The binder covered a patch of a DUF1330 domain-containing protein from Alphaproteobacteria where a helical stretch lies beside strands and their adjoining loops. This surface mixes methionines, phenylalanines and prolines with charged side chains. The binder was an 83-residue minibinder that met it mainly through its first and third helices.

Target sequence: MAAYLVARAHLTDMAKFQHYAENVPEVMKKYGGKPIARDPEKITLEGDEQPGLVAVFEFPDRDAVVAFYNDPAYQVLKASREGAGTLHLVAVSGV

Starting binder sequence: SLEELEETKKKIINKAVEVFNDPDPDEAEEKAKELKKLLKELEKIIEELEDPNKDWYYLLLGIYKSYYLVLKKRIKEKKKAQQ

The predicted pose of the binder on its target:
Amino acid sequence: MAAYLVARAHLTDMAKFQHYAENVPEVMKKYGGKPIARDPEKITLEGDEQPGLVAVFEFPDRDAVVAFYNDPAYQVLKASREGAGTLHLVAVSGV
Amino acid sequence: SLEELEETKKKIINKAVEVFNDPDPDEAEEKAKELKKLLKELEKIIEELEDPNKDWYYLLLGIYKSYYLVLKKRIKEKKKAQQ
Repeated sequence: MAAYLVARAHLTDMAKFQHYAENVPEVMKKYGGKPIARDPEKITLEGDEQPGLVAVFEFPDRDAVVAFYNDPAYQVLKASREGAGTLHLVAVSGV
Repeated sequence: SLEELEETKKKIINKAVEVFNDPDPDEAEEKAKELKKLLKELEKIIEELEDPNKDWYYLLLGIYKSYYLVLKKRIKEKKKAQQ
């Protein structure tokens, strides 16, 4: 059963984010993750407009998303983006 | 090519820093136009690549475009503050 990592990212310092952006794909691939949506020009249909990019990643299952997040290589990359902006990450199971 | 991809990425980051750091909003706006051109060049490079990582490159382009919008808003606010 596929699962999804839904990311919201509002960047205020691209130079601080670049190392994370360059290297996270390799760690995601290790757990079978792939991007399926990456729209910087999202449309707000209802509610207050939220700034930034929304990205959606598909993984084989929810355990894979959690394993990716807990991978020490990912945690080092997460630390490298300190001060680059605001990220919100959630994982949900598909149907 | 992958060489063009990497070269253009560096130009984009450098230009974005130049836009952010320019105290003159008119000059920053001119640099932002150059940044927009670089984003279009990157998109064309990605379109022409035959590489299994293509969707990851489009993700990166989306991240850069999102930041470009942040920079444009910042310039607009600086121009208002000068009136």

All structures and outcomes here were computed, with each effect judged from a predicted interface and none measured.

At the start, the binder's third helix laid W56 among target P25, M28, K29, G33, K34, P35 and F57, and Y67 along target L11 to M14. Between them, binder Y58 and L59 met target R38, while I63 and Y64 met target M14. The binder's first helix added I13, against target M14 and Q18, and K9, salt-bridged to target E22. Each candidate carried edits to the binder and was compared with the incumbent, the highest-ranking design up to that point.

## Candidate 1: K65R and S66L

With K65R and S66L, both in the third helix, the design ranked far lower than the start, which remained the incumbent. K65 had rested on target P40, whereas arginine only grazed target E41. Leucine pressed against target G52 and L53, which serine had merely brushed, and binder L59 gained contact with target P40. The added nonpolar contact brought no net benefit; perhaps leucine crowded a site better suited to a small polar residue.

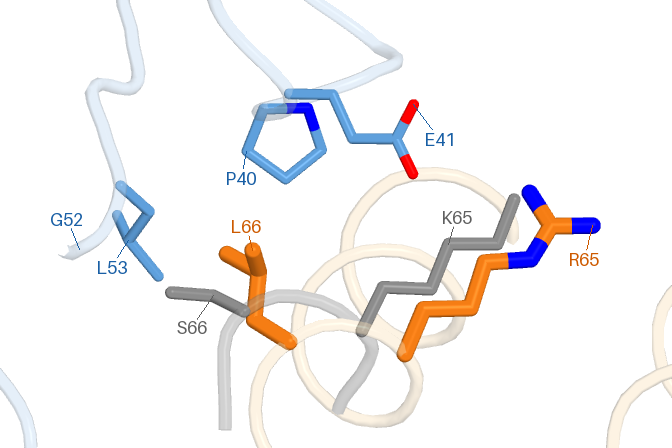
Binder edits S66L and K65R near target P40, E41, G52 and L53, with old side chains in gray, new ones in orange and target residues in blue. Each close-up shows one of several predicted models, with close polar atoms joined by dashes; the text counts only contacts that most of the models share.

## Candidate 2: I13T and Y67L

The pair I13T and Y67L made binding far less likely, by the model. The binder could no longer be placed reliably, so there were no new contacts to read. Isoleucine had covered target M14 and Q18, and tyrosine had spanned target L11 to M14. Both replacements were smaller and plausibly left the area around that methionine poorly covered.

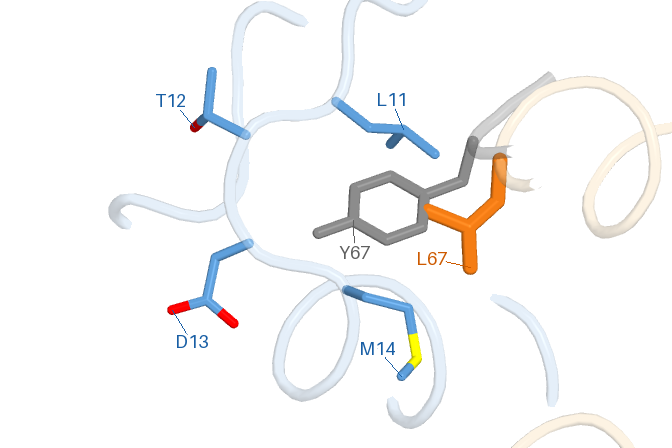
Binder edit Y67L beside target L11, T12, D13 and M14.

## Candidate 3: G62A and V70T

G62A and V70T, in the third helix, ranked higher and gave a new incumbent. Glycine had hardly reached the target, but alanine's methyl group settled against target R38 and P40. Threonine, like valine, only skimmed target H10 and L11. Binder S66 also gained a hydrogen bond to the backbone of target L53. Alanine favors helices more than glycine does and may have filled a small gap, although neither edit was tested alone.

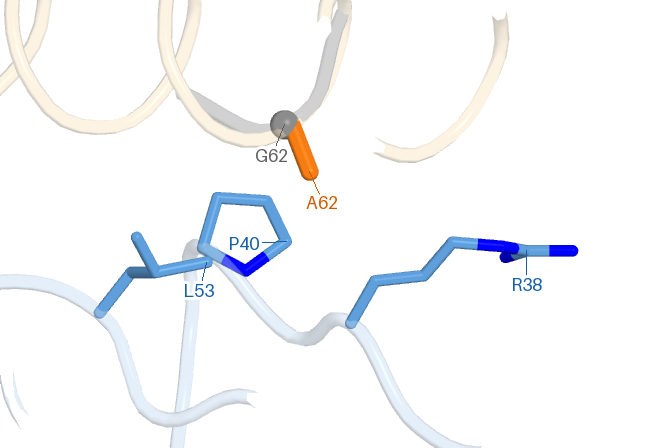
Binder edit G62A with target R38, P40 and L53.

## Candidate 4: W56V and Y67V

Introducing W56V and Y67V sent the design far down the ranking, and the incumbent stayed. No dependable arrangement of the complex emerged. Tryptophan had stretched from target P25 to F57, and tyrosine had lain along target L11 to M14. Valine is hydrophobic but short, and probably could not replace either broad ring.

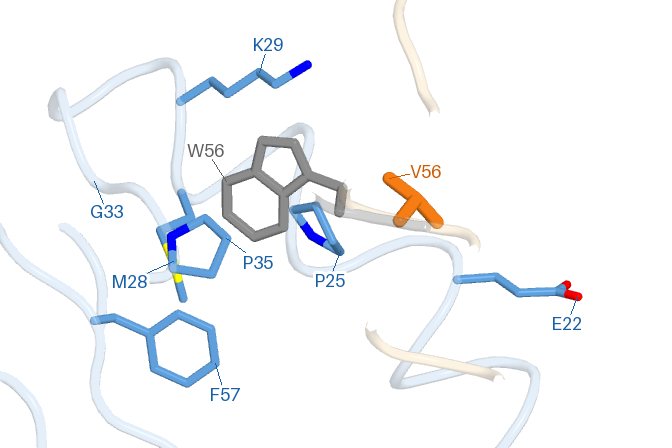
Binder edit W56V amid target P25, M28, K29, G33, P35 and F57.

## Candidate 5: V17F, D55E and W56S

A candidate carrying V17F, D55E and W56S was much less likely to bind, by the model. Of tryptophan's partners, serine kept only target P25. Glutamate preserved aspartate's salt bridge to target R38 and reached P35, while phenylalanine lost valine's faint touch on target A15. Contacts shifted elsewhere too: binder L60 met target E22, but A62 and S66 left target P40, and I63 left target M14. Removing the large ring may have let the helix settle differently.

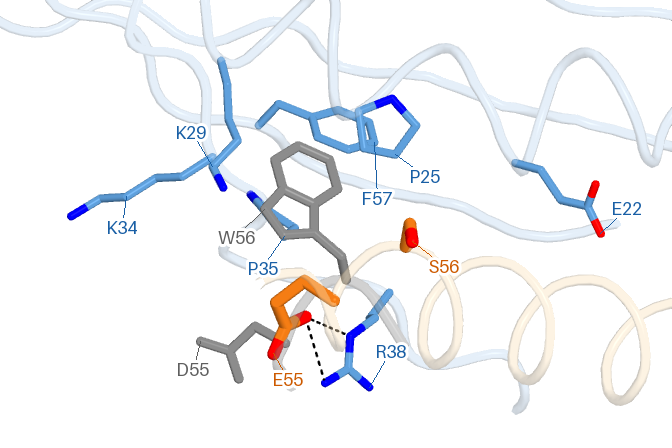
Binder edits W56S and D55E near target P25, K29, P35, R38 and F57.

## Candidate 6: W56F, Y64H and K65A

Together, W56F, Y64H and K65A ranked lower than the incumbent. Phenylalanine held target P25, M28, K29 and P35 but lost G33, K34 and F57. Histidine stayed on target M14 without tyrosine's contact and hydrogen bond to Q18. Alanine still touched target P40, though binder S66 lost its hydrogen bond. The smaller rings seemed to do only part of the work of the originals.

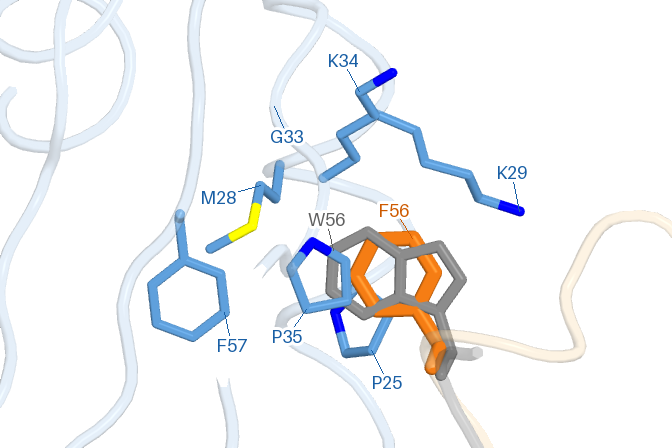
Binder edit W56F among target P25, M28, K29, G33, K34, P35 and F57.

## Candidate 7: W56D, Y67L and L69H

W56D, Y67L and L69H left the design ranked far below the incumbent. The prediction offered no trustworthy placement for the binder. Aspartate put a short, charged group where tryptophan had covered largely nonpolar surface, and leucine again removed the ring beside target L11 to M14. L69 had only skirted target P40 and E41, making the other edits the likelier causes.

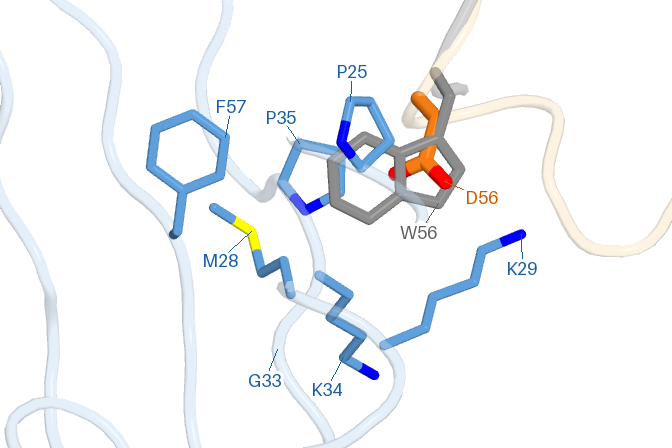
Binder edit W56D with target P25, M28, K29, P35 and F57.

## Candidate 8: Y58R, L60P and L69F

After the edits Y58R, L60P and L69F, the model found binding far less likely. Arginine still lay against target R38, but now set one positive charge beside another. Proline, which lacks the backbone hydrogen that a helix needs, lost leucine's light contact with target Q18 and A21. Phenylalanine reached target E41. Meanwhile, binder K9 lost its salt bridge, Y64 its hydrogen bond, and W56 its contact with target F57. Such scattered losses would fit a distorted helix, though repulsion may have contributed.

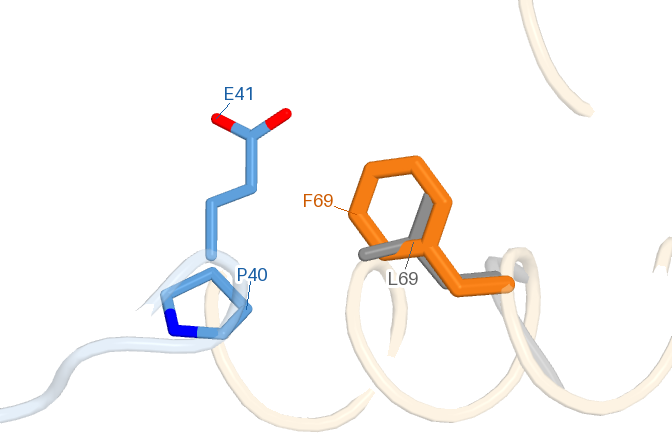
Binder edit L69F next to target P40 and E41.

## Candidate 9: L2K and Y58M

The edits L2K and Y58M left the ranking about level, and were not kept. Position 2, in the first helix, made no lasting contact with the target as either residue. Methionine leaned on target R38 as tyrosine had, suggesting that an uncharged side chain could serve there without a ring.

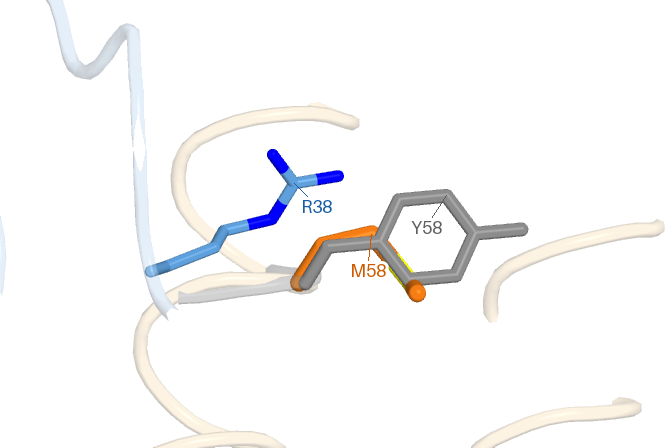
Binder edit Y58M beside target R38.

## Candidate 10: I13L, F20H and N53D

With I13L, F20H and N53D, the design was more likely to bind, by the model, and became the incumbent. Leucine kept isoleucine's contacts with target M14 and Q18. Histidine lightly touched target D13 as well as T12, which phenylalanine had brushed. In the binder's loop, aspartate turned asparagine's hydrogen bond with target K29 into a salt bridge, while coming close to the like charge of target E26. The new charge pair was a plausible source of the gain, but the edits were never separated.

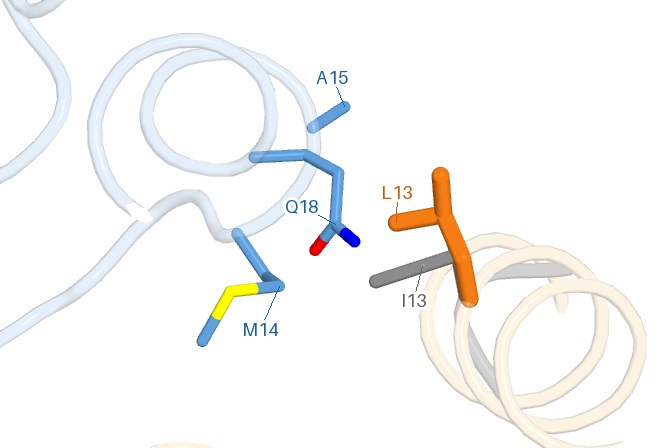
Binder edit I13L with target M14, A15 and Q18.

## Candidate 11: A16M and Y58F

Combining A16M with Y58F produced a similar rank, so the incumbent stood. Methionine reached from the first helix to target M14, which alanine had not contacted, but binder L13 lost that same partner. This looked like an exchange of one contact for another. Binder H20 also drew closer to target D13. Phenylalanine stayed against target R38, so tyrosine's hydroxyl appeared dispensable there.

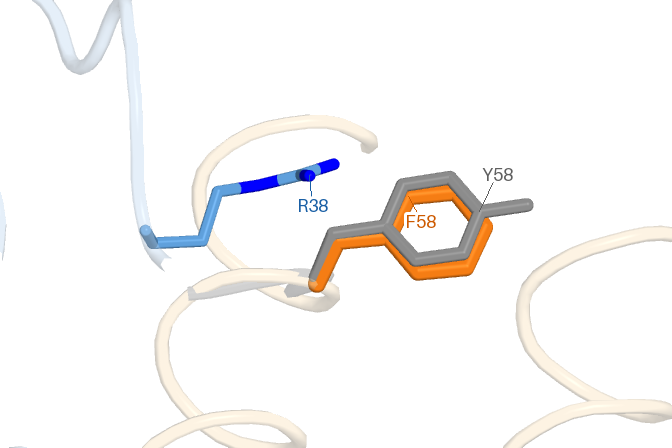
Binder edit Y58F against target R38.

## Candidate 12: V17I, D55E and Y58F

V17I, D55E and Y58F made binding about as likely as before, by the model, and were set aside. Isoleucine firmed up valine's slight contact with target A15. In this incumbent, D55 only grazed target P35 and R38, and the longer glutamate restored the salt bridge to R38. Phenylalanine again lay against that arginine. The contacts did not explain why these additions brought no gain.

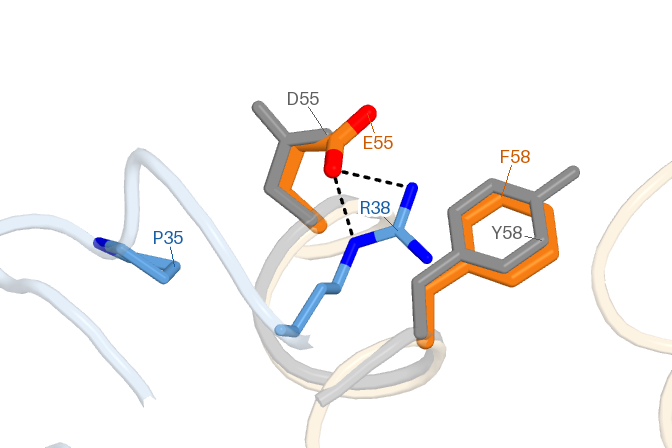
Binder edits D55E and Y58F near target P35 and R38.

## Candidate 13: W56Y and Y67K

The candidate with W56Y and Y67K ranked far lower. Tyrosine at 56 retained target P25, K29 and P35 and formed a hydrogen bond to the backbone of G33, but gave up M28, K34 and F57. Lysine at 67 kept only target M14 from the stretch the ring had covered. A new hydrogen bond apparently could not make up for lost coverage at both ends of the interface.

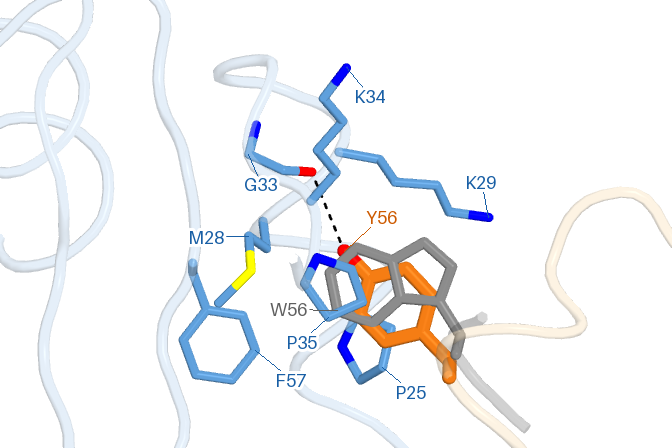
Binder edit W56Y among target P25, M28, K29, G33, K34, P35 and F57.

## Candidate 14: A16M and E50P

Pairing A16M with E50P made little difference to the rank, and the incumbent remained. Methionine once more gained target M14 as binder L13 let go of it. Position 50 stayed clear of the target as either glutamate or proline, and its loop setting probably accommodated proline more easily than a helix would. Binder D53 was no longer close to target E26, with no evident benefit.

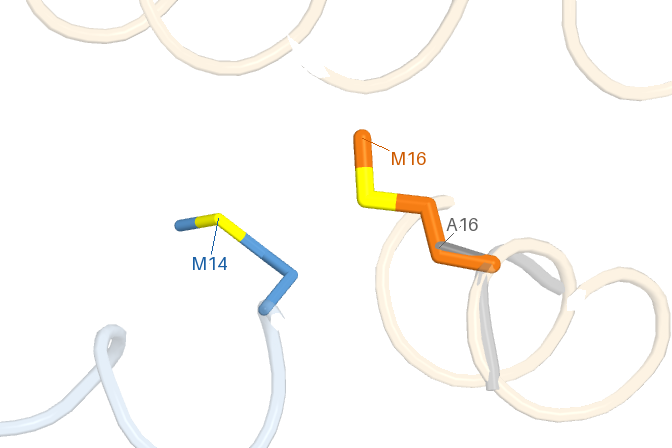
Binder edit A16M beside target M14.

## Candidate 15: K9R, Y67F and L69K

By the model, K9R, Y67F and L69K together made binding less likely. Arginine kept the salt bridge to target E22, though with less snug contact, and phenylalanine kept all of tyrosine's partners. Lysine, in place of the loosely engaged leucine, formed a salt bridge with target E41 and a hydrogen bond to the backbone of P40. Binder T70 also bonded to the backbone of target L11, but I63 lost target M14. That nonpolar loss may have outweighed the polar gains, which must compete with water; the contacts gave no clear answer.

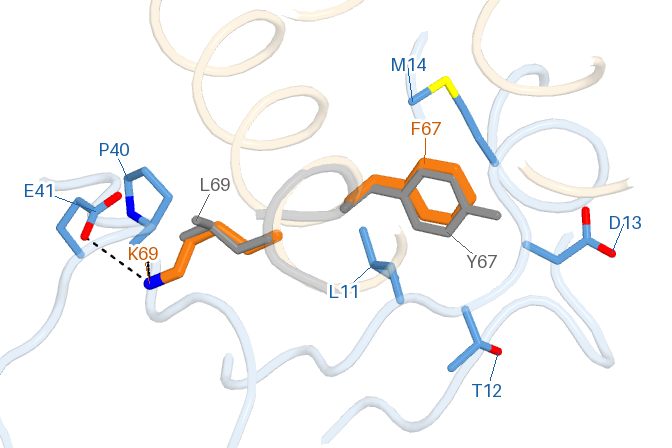
Binder edits Y67F and L69K with target L11 to M14, P40 and E41.

## Candidate 16: W56L and A62V

W56L and A62V yielded a design that ranked far beneath the incumbent. Leucine held only target P25 and P35 from tryptophan's site. Valine met target R38 and P40 just as alanine had, while binder Y67 lost target D13. The reduced coverage at 56 was the likelier cause, although valine's branching also suits a helix less well.

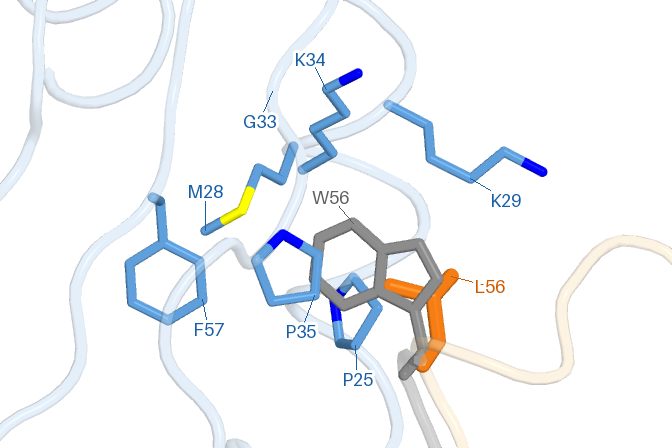
Binder edit W56L amid target P25, M28, K29, P35 and F57.

## Candidate 17: I63A and S66N

With I63A and S66N the design ranked lower, and the incumbent held. Isoleucine had nestled against target M14 and F17, whereas alanine scarcely reached target M14 and L53. Asparagine exchanged serine's hydrogen bond to the backbone of target L53 for bonds to those of P40 and G52. Binder L13 and L69 gained target A15 and E41, respectively. These gains seemingly could not offset the hydrophobic space left by isoleucine.

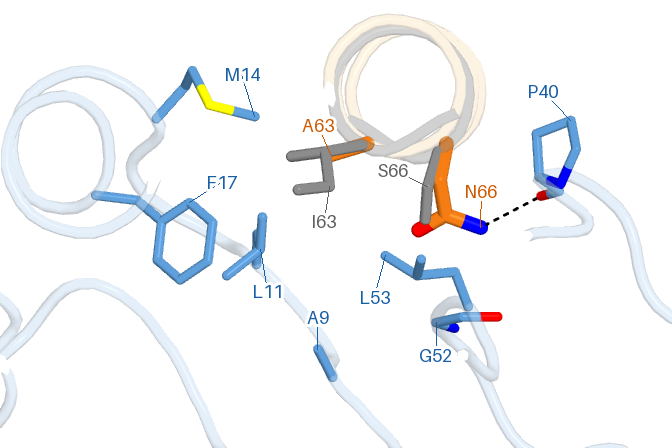
Binder edits S66N and I63A near target M14, F17, P40, G52 and L53.

## What the target wanted

The best design overall was candidate 10, which combined I13L, F20H and N53D with the earlier G62A and V70T. It ranked higher than the start, and its interface was predicted with confidence.

Final binder sequence: SLEELEETKKKILNKAVEVHNDPDPDEAEEKAKELKKLLKELEKIIEELEDPDKDWYYLLLAIYKSYYLTLKKRIKEKKKAQQ

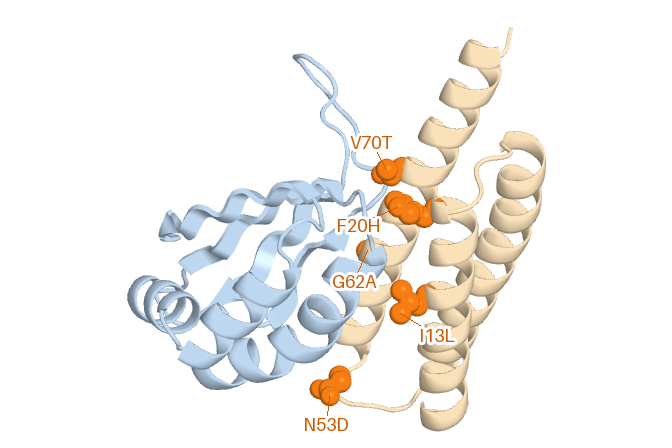
The final complex, with the target in pale blue, the binder in pale orange and side chains that differ from the start as orange spheres.

The predictions favored large aromatic residues at both ends of the binder's contact stretch on the third helix: tryptophan at 56, reaching from target P25 and M28 to F57, and tyrosine at 67, along target L11 to M14. Every candidate that replaced either ranked lower, although each also carried other edits.

Between these, the favored design had L59 against target R38 and F57, a bulky hydrophobic residue at 63 against target M14 and F17, and Y64 hydrogen-bonded to target Q18. Near target P40, it used small residues, alanine at 62 and serine at 66, alongside K65. Position 58 tolerated tyrosine, phenylalanine or methionine beside target R38. Outside that helix, leucine at 13 covered target M14 and Q18, while K9 and D53 paired with the opposite charges of target E22 and K29.

The predictions argued against shrinking the large rings or I63, and more tentatively against proline within the third helix or a positive charge facing target R38. Extra salt bridges and hydrogen bonds at the margins did not rescue candidates that gave up nonpolar coverage.